How does a nanobody hold on to helices crowded with both acidic and basic side chains? This site on an Hpt domain-containing protein from Eubacteriales mixes glutamates and aspartates with arginines, beside a glycine-rich loop, so a binder must fit both its shape and its charges. All structures and binding changes here come from computer prediction, not experiment.

Target: MTLQECYEKLGGDYGAVSSRLPSEKFIQKYVLKFAEDKTMELLESSFEGGNFDEAFRAAHTIKGMCQNLSFARLEKSSSALTEALRGGRSPEAPELLQRVREDYELTADTIKEYKSGL

Starting nanobody: QVQLVESGGGLVQAGGSLRLSCAASGFTVSSNNMRWYRQAPGKEREWVAAINRRDGRTYYADSVKGRFTISRDNAKNTVYLQMNSLKPEDTAVYYCNVAPPGEKSEYIDYWGQGTQVTVSA

Folding the sequences together gives this model.
Amino acid sequence: MTLQECYEKLGGDYGAVSSRLPSEKFIQKYVLKFAEDKTMELLESSFEGGNFDEAFRAAHTIKGMCQNLSFARLEKSSSALTEALRGGRSPEAPELLQRVREDYELTADTIKEYKSGL
Amino acid sequence: QVQLVESGGGLVQAGGSLRLSCAASGFTVSSNNMRWYRQAPGKEREWVAAINRRDGRTYYADSVKGRFTISRDNAKNTVYLQMNSLKPEDTAVYYCNVAPPGEKSEYIDYWGQGTQVTVSA
């Protein structure tokens, strides 16, 4: 699959990222690096362990990476979770974490499929 | 045409059990994250459980953890919610939900019509 097809499948905005970042090679580099990032593991473990300050920082980091890469679908779910964890755990945070899990899985799986065709 | 049809609700005594079914059509349950929600009268719809598409891992709201089990039968294209040790607080309409991947950040949630669960004291 092409990089544009990867973005379409994961619910990203290829037009936005390609107009903001300098080249397709640059975008590809950071898209592949996202799949190796461990922040989602940190989010899961900190949330389960009740460390909601760390969970907030992890969610915020994922949001920031998605903003930089224009991963619009995962950006929206991670943004909602970030706000649900700001200053403590809100009642809706477990549901919002489930939305992030699902979007992250889609994003990571799509990137792995893209990588396998290189 | 995504469709979800819940069944298996009813009246049950506290401490009892029920199994809900969600028959899906228009998509494959094994390829999608599937969820259960519930809505009690006068309350907002709340998330209950989810089963993730890839690894089949299950996740639960704190209020039902240890009592409820979500599962799927890929051959029947059906998702289940096994509800044990039921409490009057579990009284609600239960909804099956899927949100398949959309284009460009769009969430498209599909809901069934729901099935009523009533737990008597």
């Amino acid at each position: 699959m092409t990089l544009q097809e990867c973005y379409e499948k994961l619910g990203g905005d290829y037009g936005a990222v390609s107009s903001r970042l300098p080249s397709e090679k640059f975008i590809q580099k950071y898209v592949l690096k996202f799949a190796e990032d461990k922040t989602m593991e940190l989010l899961e473990s900190s949330f389960e362990g009740g460390n909601f300050d760390e969970a907030f920082r992890a969610a915020h980091t994922i949001k920031g990476m998605c903003q930089n890469l224009s991963f619009a679908r995962l950006e929206k779910s991670s943004s909602a979770l970030t706000e649900a964890l700001r200053g403590g755990r809100s009642p809706e945070a477990p549901e919002l974490l489930q939305r992030v899990r699902e979007d992250y899985e889609l994003t990571a799986d799509t990137i792995k499929e893209y990588k396998s065709g290189l | 045409q995504v469709q979800l049809v819940e069944s298996g609700g009813g009246l049950v005594q506290a401490g009892g059990s029920l199994r809900l079914s969600c028959a899906a059509s228009g998509f494959t349950v094994s390829s999608n994250n599937m969820r259960w929600y519930r809505q009690a009268p006068g309350k907002e719809r709340e998330w209950v459980a989810a089963i993730n598409r890839r690894d089949g891992r299950t996740y639960y709201a704190d209020s039902v953890k240890g009592r409820f089990t979500i599962s799927r039968d890929n051959a029947k294209n059906t998702v289940y919610l096994q509800m044990n040790s039921l409490k009057p607080e579990d009284t609600a309409v239960y909804y099956c939900n899927v949100a398949p991947p959309g284009e460009k950040s769009e969430y498209i949630d599909y809901w069934g019509q729901g099935t009523q669960v009533t737990v008597s004291a």

Numbering is sequential along each chain, with no antibody scheme. Mutations are always in the binder, and each variant is made from, and compared with, the best design so far.

## Variant 1

Suppose someone swaps in N33→R and P101→V. Is that an upgrade?

Result: No, a large predicted downgrade. N33 in CDR1 rests against target E102, and P101 in CDR3 against target L106. Arginine and valine sound like suitable partners, yet the model cannot place this variant reliably.

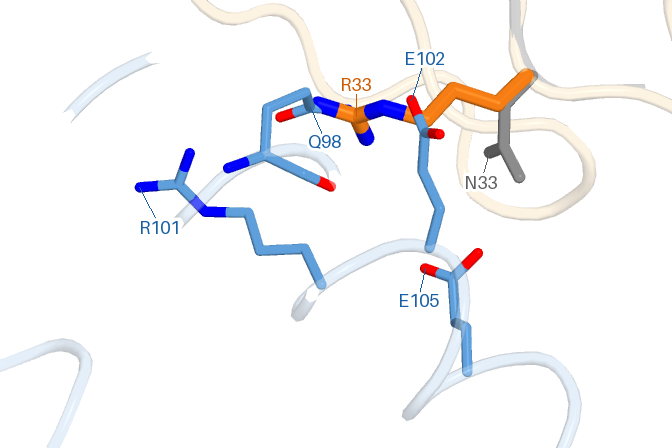
N33→R near target E102, with the old side chain gray, the new one orange and target residues blue. Throughout, dashed lines are the polar contacts of just the one model drawn; some don't hold up in repeat predictions, and the text doesn't count them.

## Variant 2

How do D55→Y, A99→I, P100→A and Y107→L alter the interaction?

Result: It is greatly diminished in the prediction, with no dependable pose. Removing D55's charge beside target E105 looks sensible, but leucine cannot make Y107's hydrogen bonds to target S77 and D103. Positions 99 and 100, by target R73, change too, so blame is uncertain.

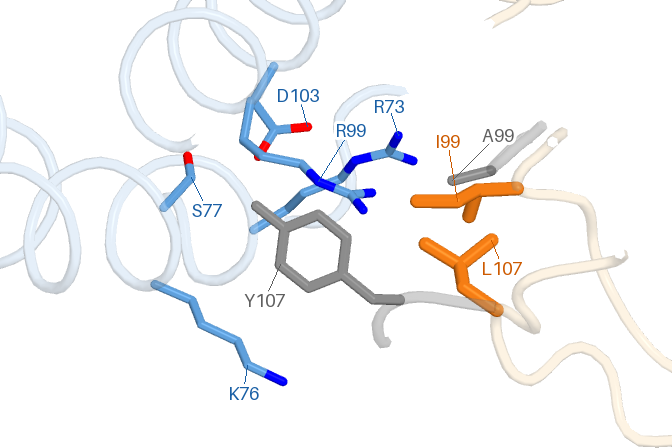
Y107→L and A99→I near target R73, S77 and D103.

## Variant 3

Do N33→F, N52→Y, S105→A and D109→P bring stronger binding?

Result: No, predicted binding weakens sharply, and the placement is uncertain. Proline cannot keep binder D109's salt bridge to target R99. The new rings may also crowd target E102, Q98 and E105, where the asparagines sit.

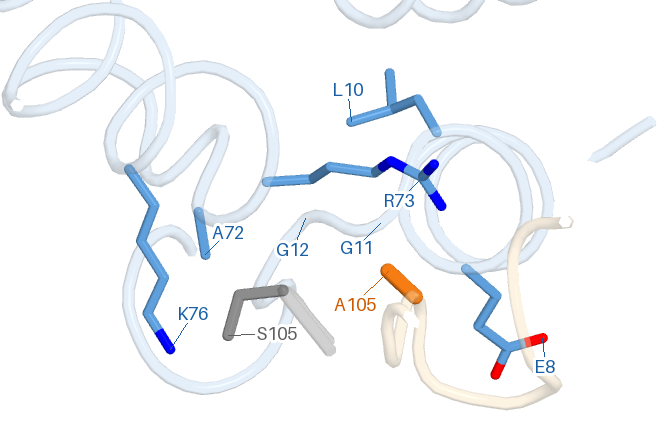
S105→A near target G11, A72 and R73.

## Variant 4

With N52→L, R54→N, P100→V and Y107→E, is the binder better, worse or equivalent?

Result: Far worse, by prediction, with no trustworthy pose. In CDR2, leucine lacks N52's hydrogen-bonding amide, and asparagine lacks the charge that pairs R54 with target D109. Either loss could matter.

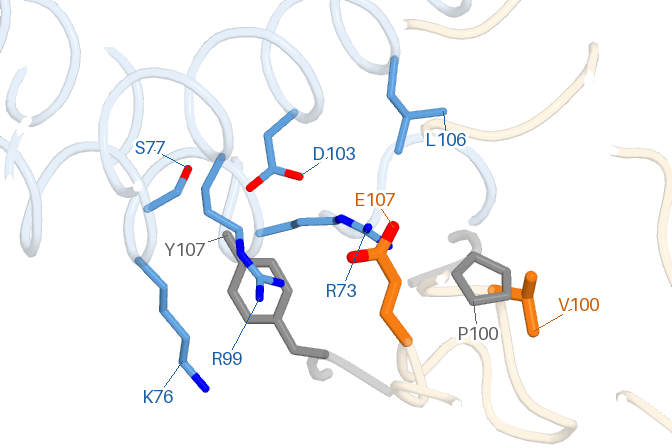
Y107→E and P100→V near target R73 and D103.

## Variant 5

Would N52→Y, D55→H, Y59→E and E106→K be an upgrade?

Result: No, a steep computed downgrade, without a settled pose. Y59 lies against target R101. Glutamate offers a complementary charge but gives up the ring's broad surface, although this combination cannot test that trade alone.

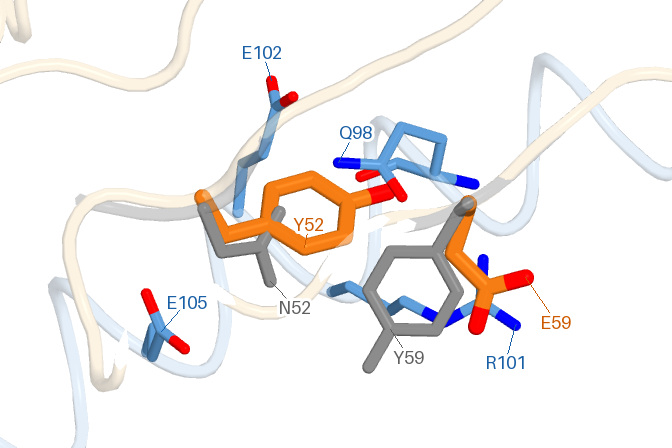
N52→Y and Y59→E near target Q98, R101 and E105.

## Variant 6

What do Y59→F and D109→N do to the interaction?

Result: The modelled interaction is much diminished, and its geometry is unresolved. Both changes look mild, but one removes a hydroxyl from the ring beside target R101, and the other neutralizes the CDR3 partner of target R99. The lost charge is a plausible cause.

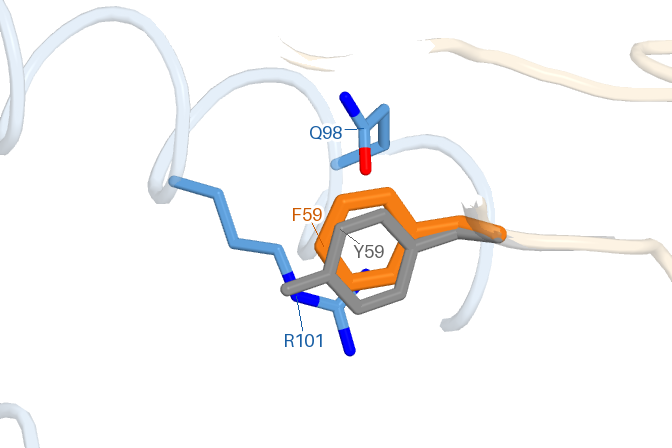
Y59→F near target Q98 and R101.

## Variant 7

Does binding strengthen with R35→N, R54→Q, P101→V and Y107→D?

Result: No, it is expected to weaken greatly, and no reliable complex emerges. The two arginines form salt bridges to target E102 and D109, which neutral amides cannot reproduce. Aspartate at 107 could also repel target D103.

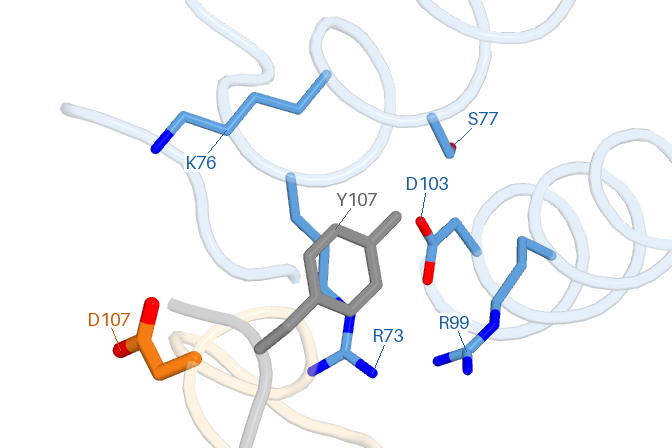
Y107→D near target S77 and D103.

## Variant 8

How do N52→Q and S105→F rate: better, worse or equivalent?

Result: A far better binder, as predicted. S105 makes a backbone hydrogen bond to target G11 and touches A72 and R73. F105 instead lies across target G11, G12, D13 and A72, perhaps because glycines leave room for a flat ring.

Q52 keeps the hydrogen bond to target Q98 but drops the one to E105, and binder P101 leaves target L106. The ring is a tempting explanation, though neither mutation is tested alone. Both carry forward.

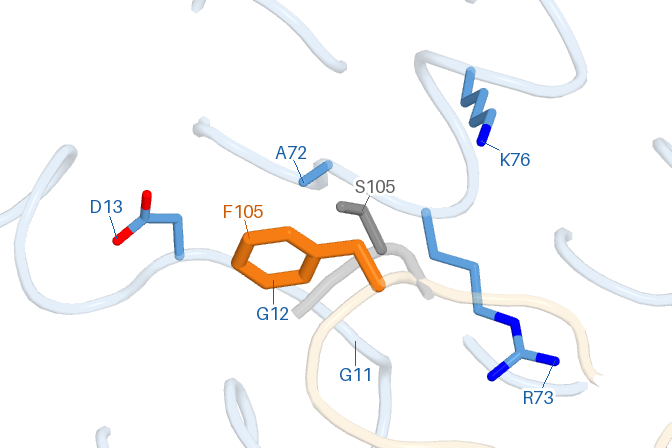
S105→F near target G11, G12, D13 and A72.

## Variant 9

Suppose D55→K and E106→W go in next. Is that an upgrade?

Result: No, a large downgrade in the model, which finds no convincing pose. Lysine should suit target E105 better than aspartate does, and binder E106 only grazes target R73, so the contacts do not explain this.

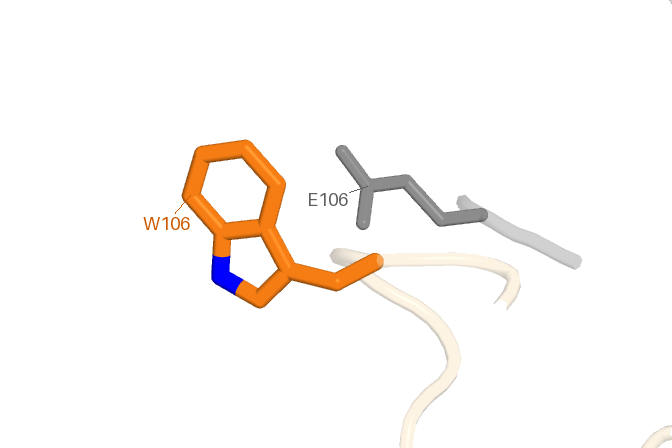
E106→W, with no target residue close enough to draw.

## Variant 10

How does the interaction respond to R53→Q, R54→D, D55→N and Y59→F?

Result: It is predicted to diminish severely, leaving the pose in doubt. R53 pairs with target E105 and D109, and R54 with target D109. Removing one positive charge and reversing the other probably spoils CDR2's match to this acidic patch.

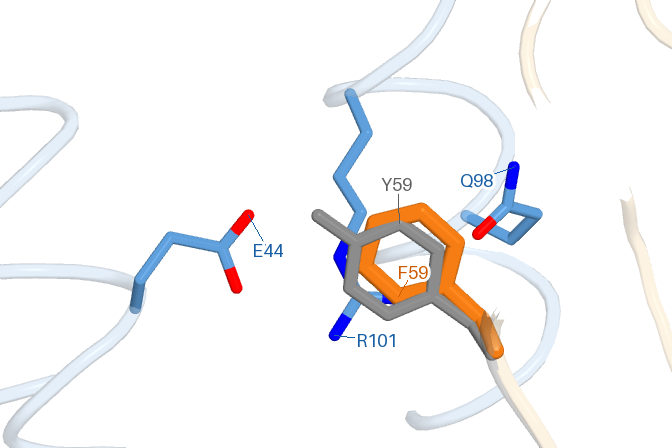
Y59→F near target E44, Q98 and R101.

## Variant 11

Do D55→S, P101→L, E103→K and D109→E give stronger binding?

Result: Yes, stronger binding is predicted. S55 replaces a like-charge encounter with a hydrogen bond to target E105. Where proline only brushes target R73, L101 nestles against R73 and L106. Binder E109 preserves the bridge to target R99, while position 103 has no persistent contact before or after.

Q52 now also meets target R101 and E102 and hydrogen-bonds to E105. Meanwhile R53 loses its bridge to target E105, and Y107 its packing on target D103. Less repulsion and fuller packing may explain the gain. All four mutations carry forward, without individual credit.

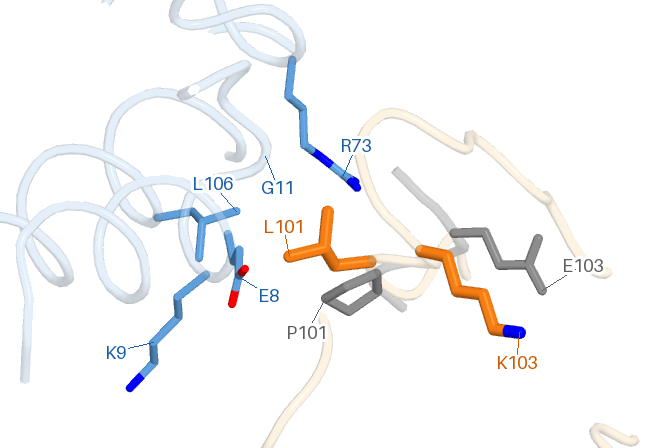
P101→L and E103→K, with target K9, R73 and L106.

## Variant 12

Do R54→G and Y107→T make a better, worse or equivalent binder?

Result: A much worse one, computationally, with no clear placement. R54 leans on target D109, while Y107 now lies against target R73 and hydrogen-bonds to its backbone. The smaller replacements probably cannot reach that far.

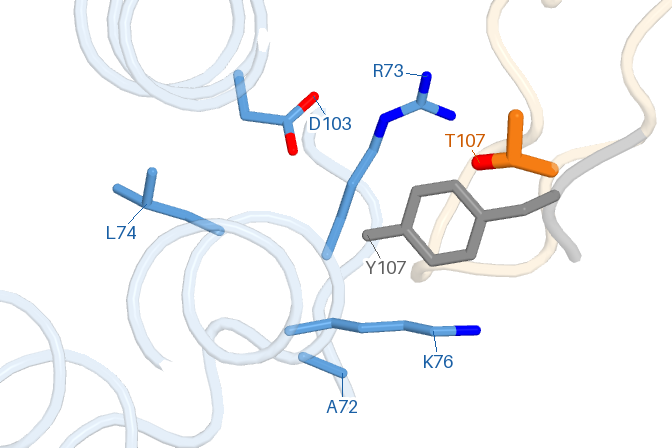
Y107→T near target R73 and D103.

## Variant 13

Is swapping in R35→H, Q52→K, A99→D and L101→V an upgrade?

Result: No, a major predicted downgrade, and the pose is unreliable. Mostly neutral histidine is a poor substitute for R35 opposite target E102. Lysine puts a positive charge near target R101, and valine shortens the side chain that meets target L106.

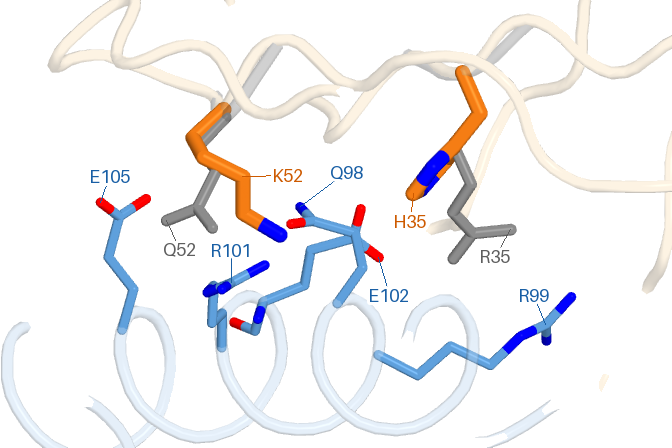
Q52→K and R35→H near target Q98, R101 and E102.

## Variant 14

What happens to the interaction with T58→I and Y107→T?

Result: It is greatly diminished in the model, and the binder shifts. Position 58 in CDR2 has no lasting target contact either way, whereas T107 loses the tyrosine's hold on target R73. That points toward Y107, though an indirect effect of isoleucine remains possible.

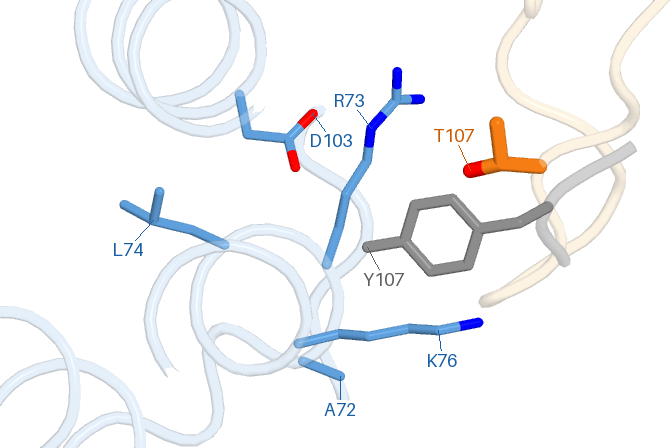
Y107→T near target A72, R73 and K76.

## Variant 15

Do R54→G and P100→V strengthen binding?

Result: No, predicted binding weakens markedly. G54 loses touch with target D109, and V100 loses proline's faint contact with target R73. Q52 gives up target R101, E102 and E105. R53 regains its bridge to target E105 and F105 reaches target E8, but these apparently do not compensate.

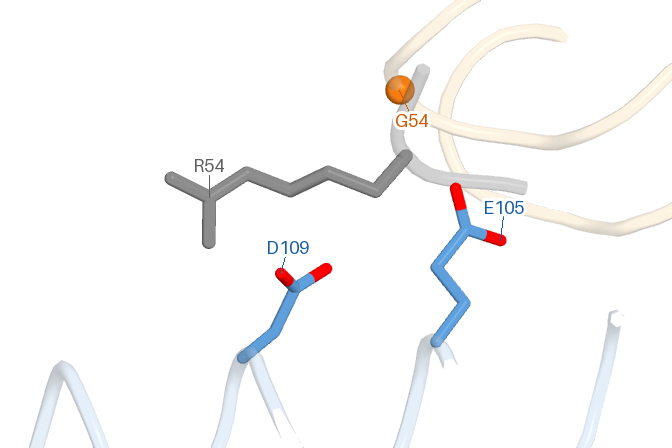
R54→G near target E105 and D109.

## Variant 16

Weigh N33→R, R35→N, Y59→N and F105→L: better, worse or equivalent?

Result: Far worse in the prediction, with no secure pose. Moving the arginine from 35 to 33 need not preserve the bridge to target E102. The rings covering target Q98, R101 and the glycine loop also disappear.

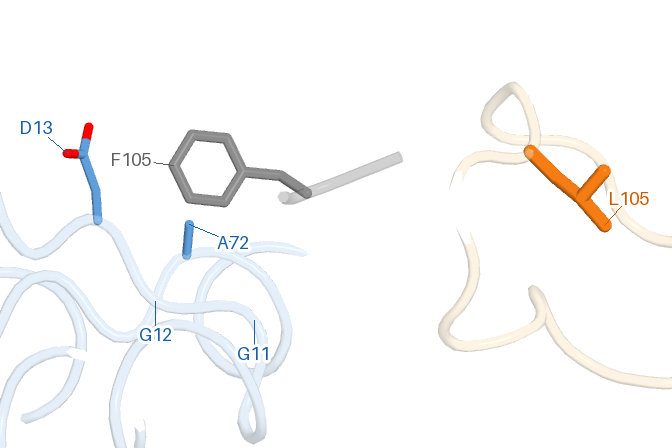
F105→L near target G11, G12, D13 and A72.

## Variant 17

Would R54→G, A99→G, F105→G and Y107→S be an upgrade?

Result: No, a heavy modelled downgrade, with the placement undetermined. Every side chain shrinks, removing material that meets target D109, R73 and the glycine loop. Three new glycines may also loosen the binder's loops.

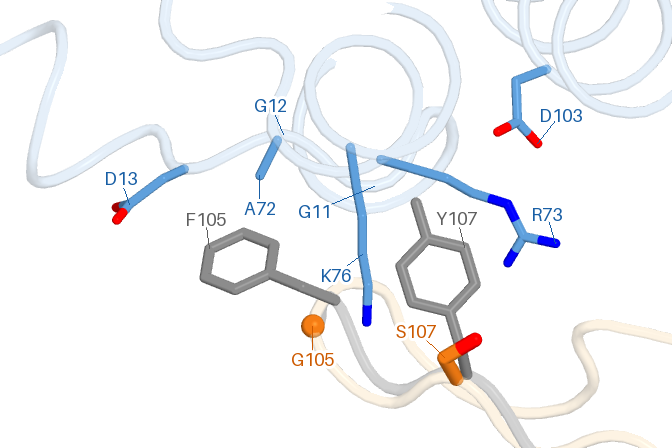
Y107→S and F105→G near target G11, G12 and R73.

## Variant 18

How do R35→N, Q52→Y, F105→Y and E106→K change the interaction?

Result: It is computed to be far weaker, in a different pose. Y52 merely skims target E44, abandoning glutamine's partners, and positions 35, 105 and 106 have no stable contacts. With the whole binder displaced, tyrosine at 105 cannot be judged separately.

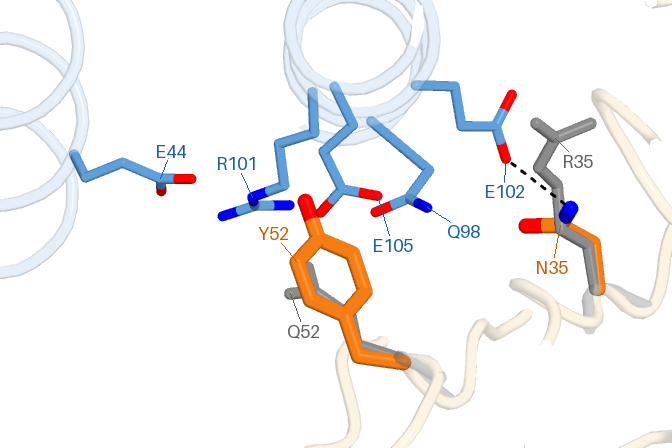
Q52→Y and R35→N with target E44, Q98 and E102.

## Variant 19

Does stronger binding follow from R35→V and Q52→L?

Result: No, expected binding falls steeply, and no credible pose is found. These nonpolar side chains can supply neither R35's salt bridge to target E102 nor Q52's hydrogen bonds to target Q98 and E105, probably leaving polar groups unpartnered.

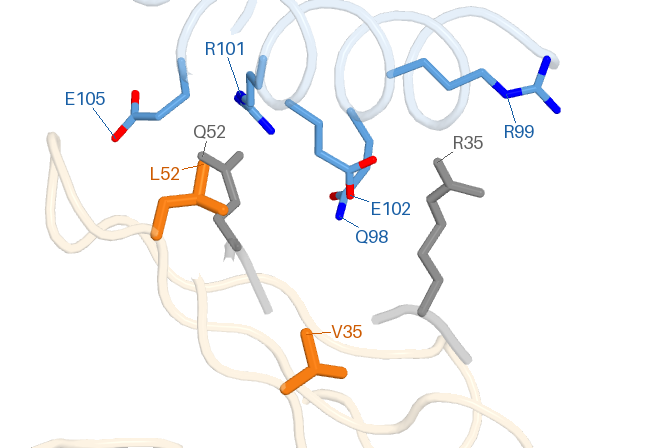
Q52→L and R35→V near target Q98, E102 and E105.

## What this target wants

The best design is variant 11, carrying N52→Q, D55→S, P101→L, E103→K, S105→F and D109→E. It is predicted to bind far better than the start, through a confidently modelled interface.

Final nanobody: QVQLVESGGGLVQAGGSLRLSCAASGFTVSSNNMRWYRQAPGKEREWVAAIQRRSGRTYYADSVKGRFTISRDNAKNTVYLQMNSLKPEDTAVYYCNVAPLGKKFEYIEYWGQGTQVTVSA

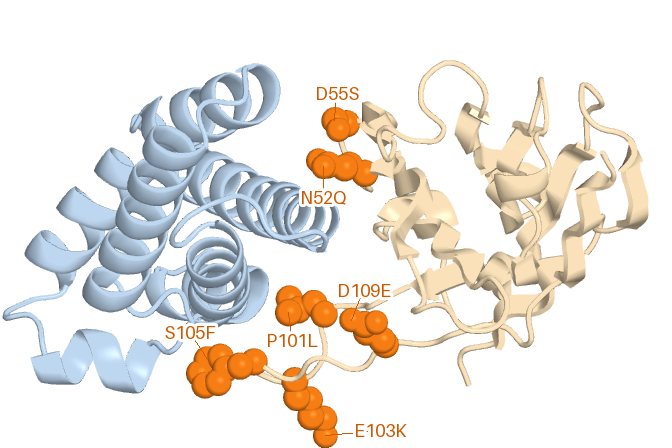
The final complex, with the target pale blue, the binder pale orange and changed side chains as orange spheres.

The predictions favor a polar core: arginine at binder position 35 for target E102, an acid at 109 for target R99, and glutamine at 52 with serine at 55 to hydrogen-bond around target Q98 and E105. Framework Y37 and W47, never mutated here, hold the region around target E95.

Around that core, they favor substantial side chains: F105 over the target's glycine loop, L101 against target R73 and L106, Y107 on target R73, Y59 on target Q98 and R101, and R54 on target D109.

They argue against neutralizing the salt bridges, putting hydrophobic residues at 52, or trimming 54 and 107. Since every variant combines mutations, these preferences are inferences, and none establishes what a single substitution would do.